# Mutating a nanobody against a Synergistales dehydrogenase-like protein

The starting design is a nanobody that sits against a mostly helical surface, using all three CDRs and part of its framework. Its target is a 3-hydroxyisobutyrate dehydrogenase-like NAD-binding domain-containing protein from Synergistales, or possibly one domain of it.

Target: MFFIGEEVGMGQSMKAVNQLLFGVQMVAMAEAVVFAEKSGIPPNRVFEVISNCAGCSNVFMSRMPSVIKRDFSTRSTLDIQVKDMNICLQAGEKNQAPLFLTSVAKEIFKLARKDIDPREDSSAVVKFYENLAGVDPEKL

Starting nanobody: EVQLVESGGGQVETGGSLRLSCQASGSLLDDDALAWFRQRPGKEREFVATIQVGNSVLTYGSSVKGRFTISRDNAKSTVYLQMNSLKPEDTAVYYCYANNEWFNSWGQGTQVTVSS

The two are predicted to dock like this:
């Protein structure tokens, strides 16, 4: 899909805002899934229930199916998330905009790609959380 | 902005089948998250099925798994929901949903009524 119709200057700033939310929400989703798994709630049940709750987001809807199927092929990679978080943080530093959650998300993506193929989809960040918590998704 | 228009709804007897279609106003890409939701009378909208990454990532709600099949045809900008072995509890307004990094869109809905 070719990009169409953005305002000059505003379009690039708005892309950064969108990518900030995308990256932060991806990390939040991964953390929430593993939190649920530690309580004995499988990812498919989390998806079925939370898709109808206030905690749902477009990121949650678009990426939980990949987590459930363990299919982390294609789309937006872990490496891209590190790059996008850096772009957001650089802009925030220049404009004096405080970015706490973005900083945490960046570091989590950086740590995740140490043990996870950085070309996998960014939702593979769930594997980072699974490893930290000692969760085996195959045994749920 | 992408508009989504559902069709194929109607009335069918228990055990019957229907095929829903969702026409998108723009091109659909493999990376687009495409899904069907439904809203049963007096209930909150609930997840039915999703298809992502072309046809490689498919997930179904527990109440429809094994009976419903989601598919897509990007050349026709169309998403389908094949509904087999329909039950009265499948009576709902069915909504098409599309999402990517830049947009999300909901269709207006199509009514499916399953009679006893």
């Amino acid at each position: 899909m070719f990009f169409i119709g953005e305002e000059v200057g505003m379009g690039q700033s708005m892309k950064a805002v969108n990518q900030l939310l995308f990256g932060v929400q991806m990390v939040a989703m991964a953390e929430a899934v593993v939190f649920a798994e530690k309580s004995g709630i499988p990812p498919n049940r989390v998806f079925e229930v939370i898709s109808n709750c206030a905690g749902c987001s477009n990121v949650f809807m678009s990426r939980m199916p990949s987590v459930i199927k363990r299919d982390f092929s294609t789309r937006s990679t872990l490496d891209i998330q590190v790059k996008d978080m850096n772009i957001c943080l650089q802009a925030g530093e220049k404009n004096q905009a405080p970015l706490f959650l973005t900083s945490v998300a960046k570091e989590i993506f950086k740590l995740a790609r140490k043990d996870i193929d950085p070309r996998e989809d960014s939702s593979a960040v769930v594997k980072f959380y699974e490893n930290l918590a000692g969760v085996d998704p195959e045994k749920l | 902005e992408v508009q989504l228009v559902e069709s194929g709804g109607g009335q069918v007897e228990t055990g019957g089948s229907l095929r829903l279609s969702c026409q998108a106003s723009g091109s659909l890409l493999d990376d687009d998250a495409l899904a069907w939701f439904r809203q049963r009378p007096g209930k909150e909208r609930e997840f039915v099925a999703t298809i992502q990454v072309g046809n490689s990532v498919l997930t179904y709600g527990s109440s429809v798994k094994g009976r419903f099949t989601i598919s897509r045809d990007n050349a026709k900008s169309t998403v389908y929901l094949q509904m087999n072995s329909l039950k009265p509890e499948d009576t709902a307004v069915y909504y098409c949903y599309a999402n990517n990094e830049w947009f999300n869109s909901w269709g207006q809905g199509t009514q499916v009524t399953v009679s006893s």

Numbering is sequential along each chain, with no antibody scheme. CDR1 and CDR2 cover the target's Ser62, Pro65 and Arg75, while CDR3 reaches its Lys15, Asn18, Phe22 and Asn58. The framework meets target Phe47, Glu48, Asn52 and Met61.

All structures and binding changes here are computed predictions, not measurements. Each candidate is built on, and compared with, the parent, meaning the best design so far. Mutations always refer to the nanobody.

## 1. N99S and N104S

Both CDR3 asparagines hydrogen-bond to and lie against target Asn58. With N99S and N104S, predicted affinity will probably stay put, so the parent stands. Ser104 keeps a hydrogen bond to Asn58, while Ser99 only grazes it and target Ser62. Small polar side chains seem adequate here.

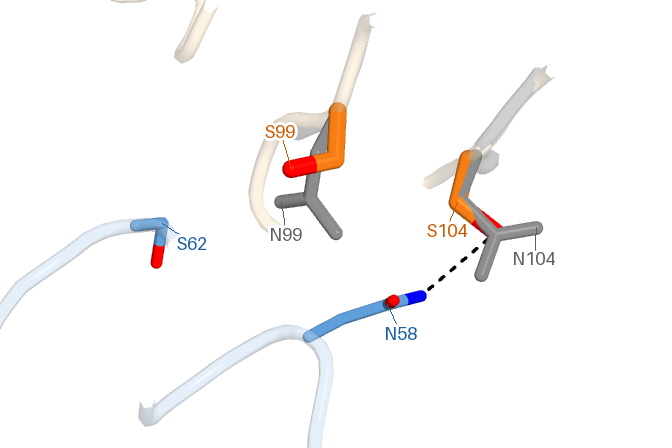
N99S and N104S beside target Asn58 and Ser62, with old side chains gray, new ones orange and target residues blue. In every panel, a dashed line is a polar contact in that particular model; the text goes by what most predictions agree on, which may be fewer bonds.

## 2. V53T and N99L

Val53 in CDR2 rests on target Arg75, and Asn99 bonds to target Asn58. Honestly, the V53T/N99L mutant looks like a step backward in predicted binding, and it is dropped. It has no reliable pose to inspect. Leucine cannot supply a side-chain hydrogen bond and threonine makes a greasy contact more polar, so either could be responsible.

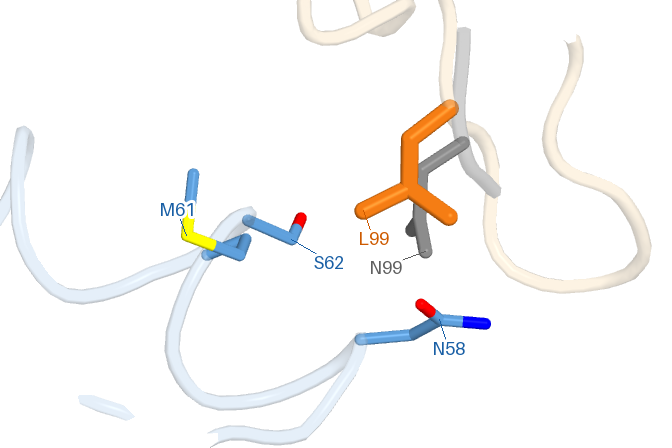
N99L with target Asn58, Met61 and Ser62.

## 3. Q52L and Y97V

Gln52 hydrogen-bonds to the target's Met61 backbone and Arg75, and touches its Ser62 and Pro65. Tyr97 bonds to target Asn58 and leans on Met61. Predicted binding after Q52L and Y97V: reduced, tentatively, so neither is kept. The complex is too uncertain to read. Both mutations remove polar groups, and valine probably leaves a gap where the ring was.

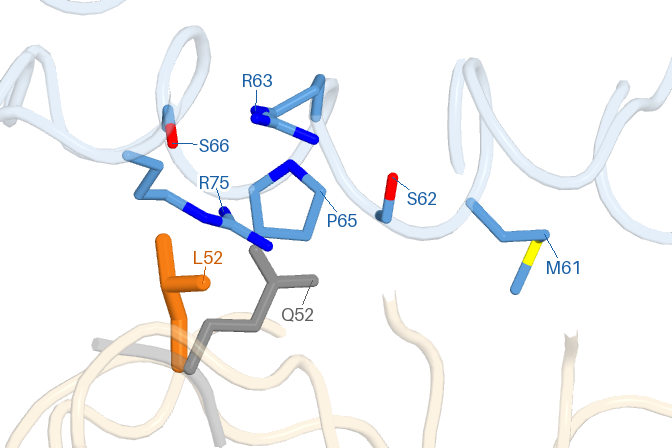
Q52L among target Met61, Ser62, Arg63, Pro65, Ser66 and Arg75.

## 4. S56K and N104H

Ser56 in CDR2 just brushes target Asp71, while Asn104 bonds to target Asn58. Given S56K and N104H, expected affinity will probably hold steady, and the parent stays. His104 reproduces the asparagine's contacts, and nanobody Trp102 picks up target Glu6. Lys56 only skims target Asp71 and Ser73, with no salt bridge to exploit its charge.

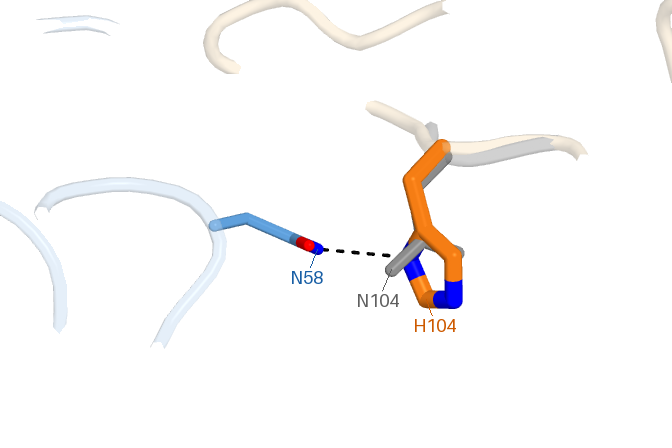
N104H next to target Asn58.

## 5. F103Y

Phe103 in CDR3 has no consistent contact with the target. The F103Y mutant looks like a wash in the prediction and is set aside. Tyr103 makes only glancing contact with target Asn58, so the added hydroxyl apparently finds little to do.

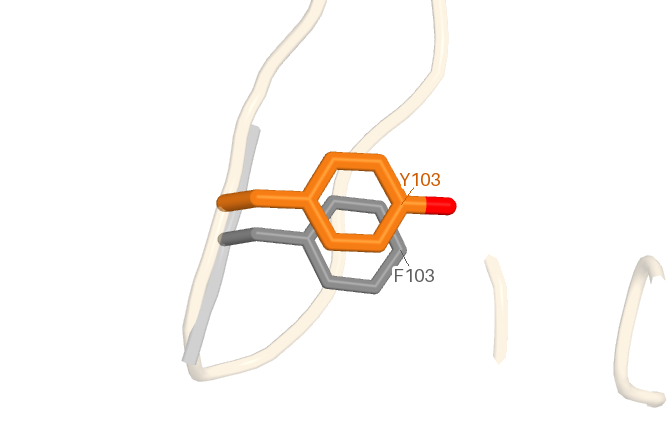
F103Y, with no target residue near enough to draw.

## 6. N104P

This mutation puts proline in place of the asparagine that bonds to and lies against target Asn58. Modelled binding after N104P: lower, tentatively, and the parent remains. No dependable pose emerges. Serine and histidine both kept the hydrogen bond, whereas proline cannot donate one and may also distort the end of CDR3.

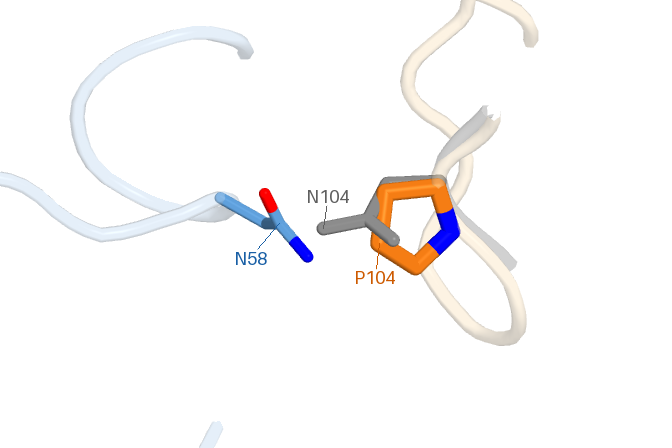
N104P next to target Asn58.

## 7. Y97L and N99D

Tyr97 and Asn99 both hydrogen-bond to target Asn58, and the tyrosine also covers target Met61. With Y97L and N99D, predicted affinity will probably decrease, so both are discarded. The binding mode is unresolved. Both candidates lacking Tyr97 have lost ground, suggesting that it matters, though each carries a second mutation. Here that one puts a charge at the interface.

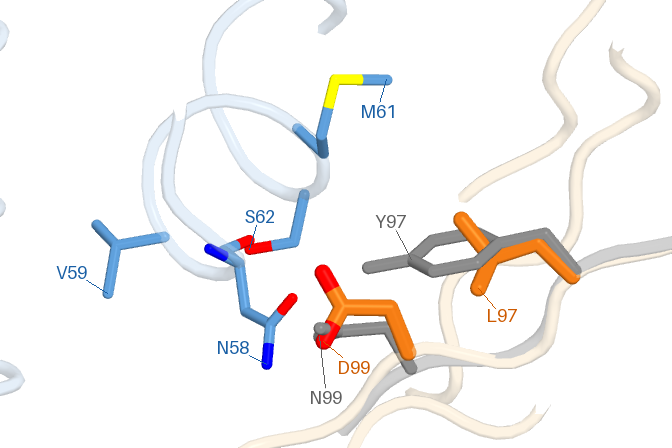
N99D and Y97L laid onto the parent's pose, with target Asn58, Val59, Met61 and Ser62.

## 8. L29F and E101Y

Leu29 in CDR1 makes no lasting target contact. Glu101 in CDR3 lies on target Phe22 and bonds through its backbone to target Asn18. The L29F/E101Y mutant looks like a setback for computed binding and goes no further. Without a trustworthy pose, I can only guess that one of the new rings disturbs its loop.

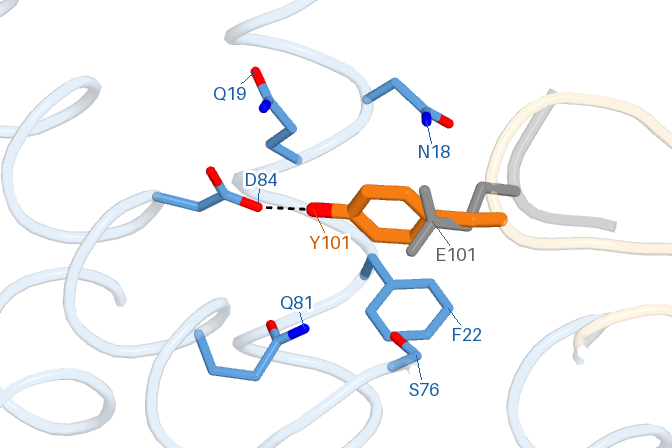
E101Y with target Asn18, Gln19, Phe22, Ser76, Gln81 and Asp84.

## 9. G54F

Gly54 in CDR2 has no side chain and no steady hold on the target. Predicted binding after G54F: improved, tentatively, making this the new parent.

Phe54 lies across target Ser73, Thr74 and Arg75, plausibly filling unused space, and aromatic rings pair well with arginine. Nearby, nanobody Asp32 gains salt bridges to target Arg63 and Arg75, and the Leu29 backbone bonds to Arg75. Some contacts go, including Gln52's bond to the target's Met61 backbone and Thr50's contact with its Pro65.

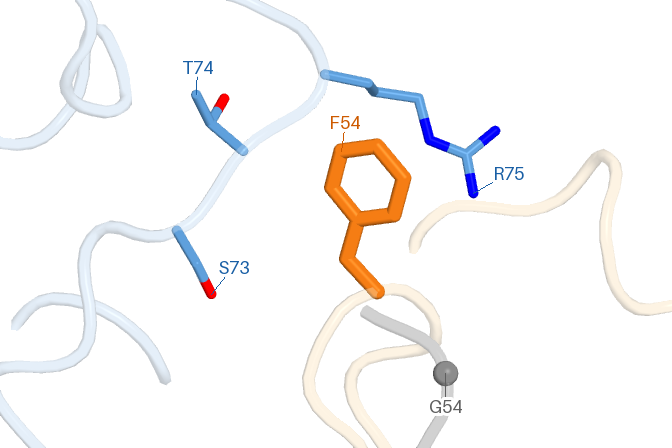
G54F with target Ser73, Thr74 and Arg75.

## 10. T59K

Thr59 in CDR2 sits against the target's Phe47. In the event of T59K, expected affinity will probably fall sharply, so threonine stays. The variant cannot be placed with confidence. A long, charged side chain likely suits this hydrophobic spot poorly, and target Lys69 nearby may repel it.

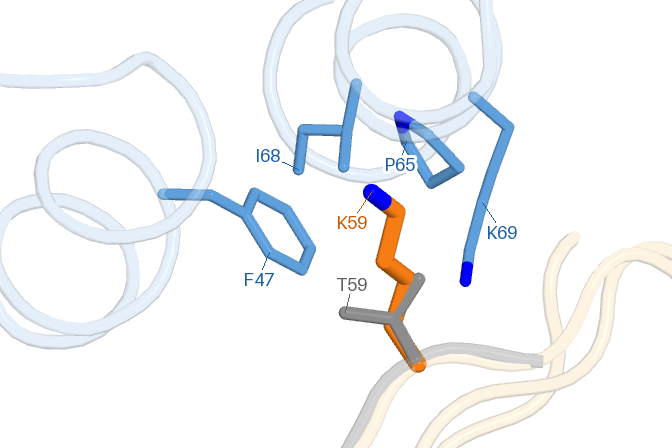
T59K laid onto the parent's pose, with target Phe47, Pro65, Ile68 and Lys69.

## 11. D31W and N55Y

Asp31 in CDR1 bonds to target Arg75 through its backbone, and Asn55 in CDR2 touches target Asp71. Honestly, the D31W/N55Y mutant looks like a big step backward in the prediction, and it is rejected. No convincing pose forms. More large rings near Phe54 may overcrowd this area, but the two effects cannot be separated.

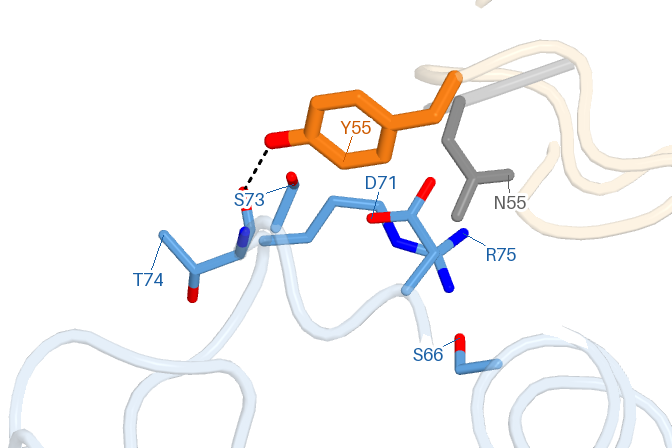
N55Y with target Ser66, Asp71, Ser73, Thr74 and Arg75.

## 12. D31L and F103Y

Asp31 has its backbone bond to target Arg75, and Phe103 now brushes target Asn58. Predicted binding after D31L and F103Y: greatly improved, tentatively, and both carry forward.

The backbones of Tyr103 and Asn100 now bond to target Asn58, and nanobody Val57 settles on target Pro65. Leu31 itself hardly reaches Arg75, and Asp32 loses its bridge to target Arg63. The gain may come from the loops reseating. F103Y alone was neutral on an earlier parent, which hints at D31L or the combination without settling it.

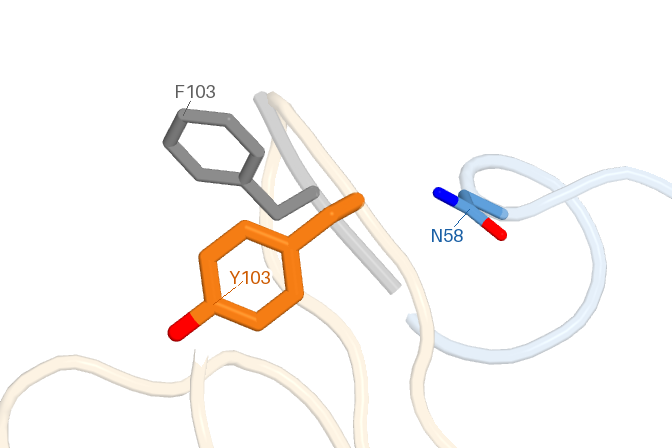
F103Y beside target Asn58.

## 13. Q52L and L58E

In this parent, Gln52 hydrogen-bonds to the target's Ser62 backbone and Ser66. The Leu58 backbone bonds to target Lys69. With Q52L and L58E, modelled affinity will probably increase, so this becomes the parent.

Leu52 nestles against target Ser62 and Pro65, a sensible match for proline's nonpolar ring. Nanobody Asn55 takes over bonding to Ser66, Thr50 regains Pro65 and the Leu31 backbone bonds to target Arg75, though Phe54 leaves Ser73 and Thr74. Glu58 scarcely meets Lys69, so leucine is the likelier contributor, but that is unproven. Its showing in candidate 3 may reflect Y97V or the different parent.

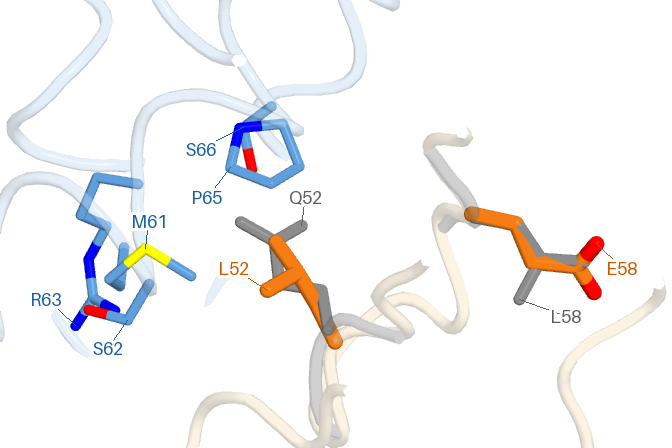
Q52L and L58E, with target Met61, Ser62, Arg63, Pro65 and Ser66.

## 14. L52H and N104S

Leu52 rests on target Ser62 and Pro65, and Asn104 bonds to target Asn58. The L52H/N104S mutant looks like a major loss of predicted affinity and is dropped. His52 trades the packing for a bond to the target's Ser62 backbone, while Ser104 barely reaches Asn58. Framework Arg45 also lets go of target Asn52. Since N104S was tolerated earlier, I suspect the histidine.

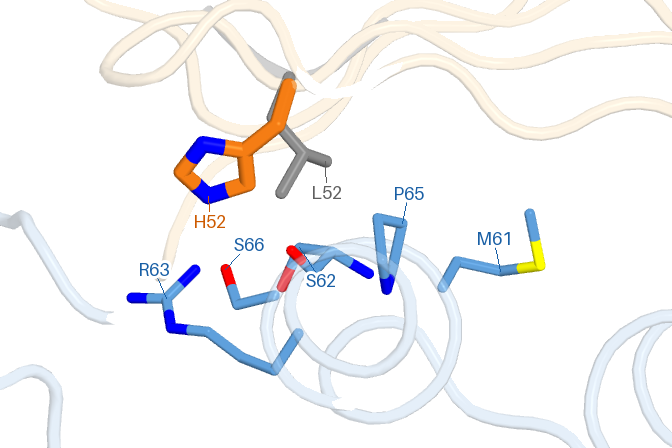
L52H with target Met61, Ser62, Arg63, Pro65 and Ser66.

## 15. N100K

Asn100 in CDR3 holds target Asn58 through a backbone hydrogen bond. Computed binding after N100K: much reduced, tentatively, so the parent stands. Lys100 only grazes Asn58, and the distant Leu31 and Asn55 lose their bonds to target Arg75 and Ser66. Because the original bond uses the backbone, asparagine may matter mainly for the loop's shape.

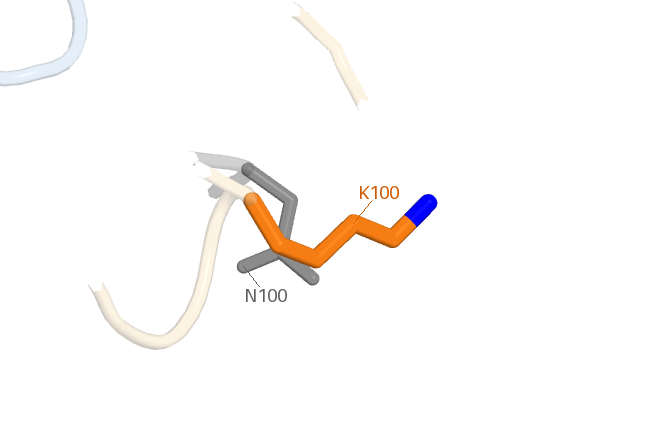
N100K, with no target residue within drawing range.

## 16. L31I and D32S

Both CDR1 residues engage target Arg75, Leu31 by its backbone and Asp32 by a salt bridge. Given L31I and D32S, predicted affinity will probably drop, and neither is retained. Ile31 loses steady contact, and Ser32 merely skims target Ser62. Losing the charge pair is a natural explanation, although isoleucine's branching could also shift the backbone.

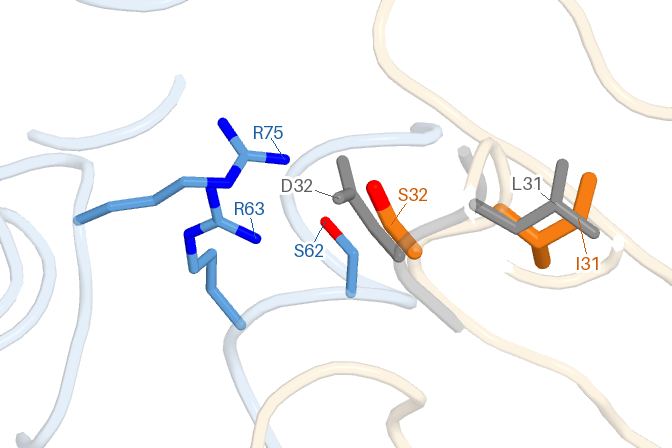
D32S and L31I with target Ser62, Arg63 and Arg75.

## 17. A33S and F54L

Ala33 in CDR1 touches target Ser62, while Phe54 lies against target Arg63 and Arg75. The A33S/F54L mutant looks like a step down in expected binding, so the parent stays. Ser33 keeps its contact, but Leu54 leaves Arg63 and rests on target Thr74 and Arg75. Leu31 and Asn55 lose their bonds to target Arg75 and Ser66. A flat ring may suit the arginines better, though A33S could contribute.

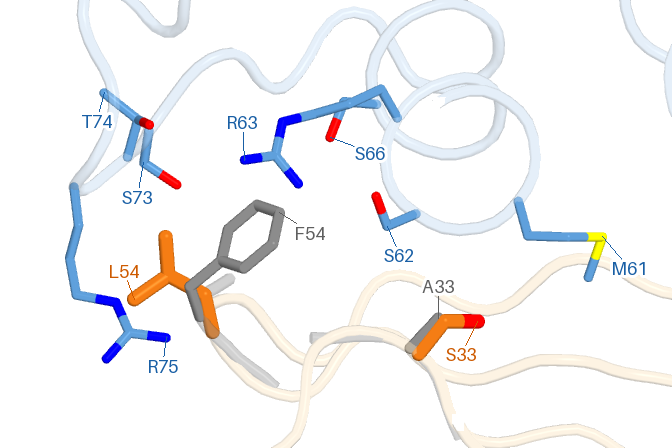
F54L and A33S with target Ser62, Arg63, Thr74, Arg75 and their neighbors.

## 18. L52W

Tryptophan replaces the leucine seated on target Ser62 and Pro65. Predicted binding after L52W: sharply reduced, tentatively, and leucine is kept. Trp52 spreads onto target Arg63 and Ser66 as well, and new polar contacts appear elsewhere. However, Phe54 loses Arg63, and framework Arg45 releases target Asn52. The bulky ring probably pushes the nanobody out of its fit.

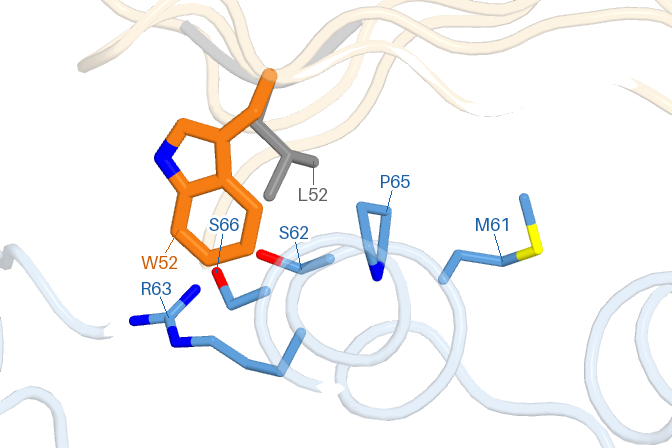
L52W with target Met61, Ser62, Arg63, Pro65 and Ser66.

## What this target wants from a binder

The best design is candidate 13, carrying D31L, Q52L, G54F, L58E and F103Y. It has a confidently modelled interface and is predicted to bind far better than the start.

Final nanobody: EVQLVESGGGQVETGGSLRLSCQASGSLLDLDALAWFRQRPGKEREFVATILVFNSVETYGSSVKGRFTISRDNAKSTVYLQMNSLKPEDTAVYYCYANNEWYNSWGQGTQVTVSS

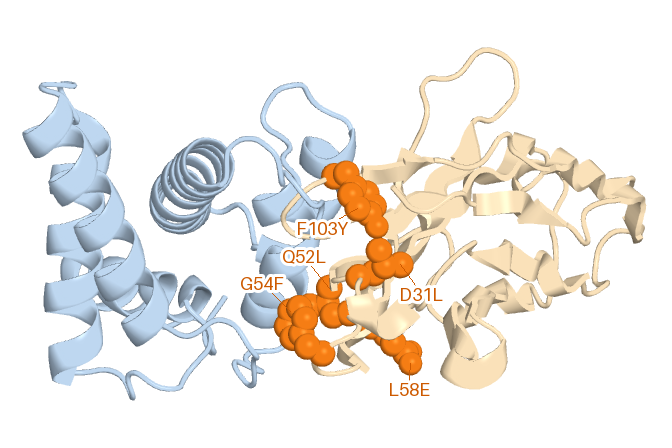
The final complex, with the target pale blue, the nanobody pale orange and side chains that differ from the start as orange spheres.

Around target Arg75, the predictions favor an aromatic ring at nanobody position 54, an acid at 32 and backbone hydrogen bonds from CDR1. On target Ser62 and Pro65, they favor a medium-sized hydrophobic residue at 52. Leu31, Glu58 and Tyr103 belong to successful pairs, so their individual value remains open.

Target Asn58 anchors CDR3. The predictions favor keeping Asn100 and a side chain able to hydrogen-bond at 104, with asparagine or serine at 99. Target Met61 is covered by nanobody Tyr97 and Phe37, and target Phe47 by nanobody Phe47, Thr50 and Thr59. The framework's Arg45 and Ser62 bond to target Asn52 and Glu48, respectively.

The clearest predicted things to avoid are lysine at 59 or 100, tryptophan at 52 and proline at 104. Paired mutations also argue, less firmly, against histidine at 52, shrinking Tyr97 and adding large rings at 31 and 55. Extra bulk is favored only where there seems to be room for it.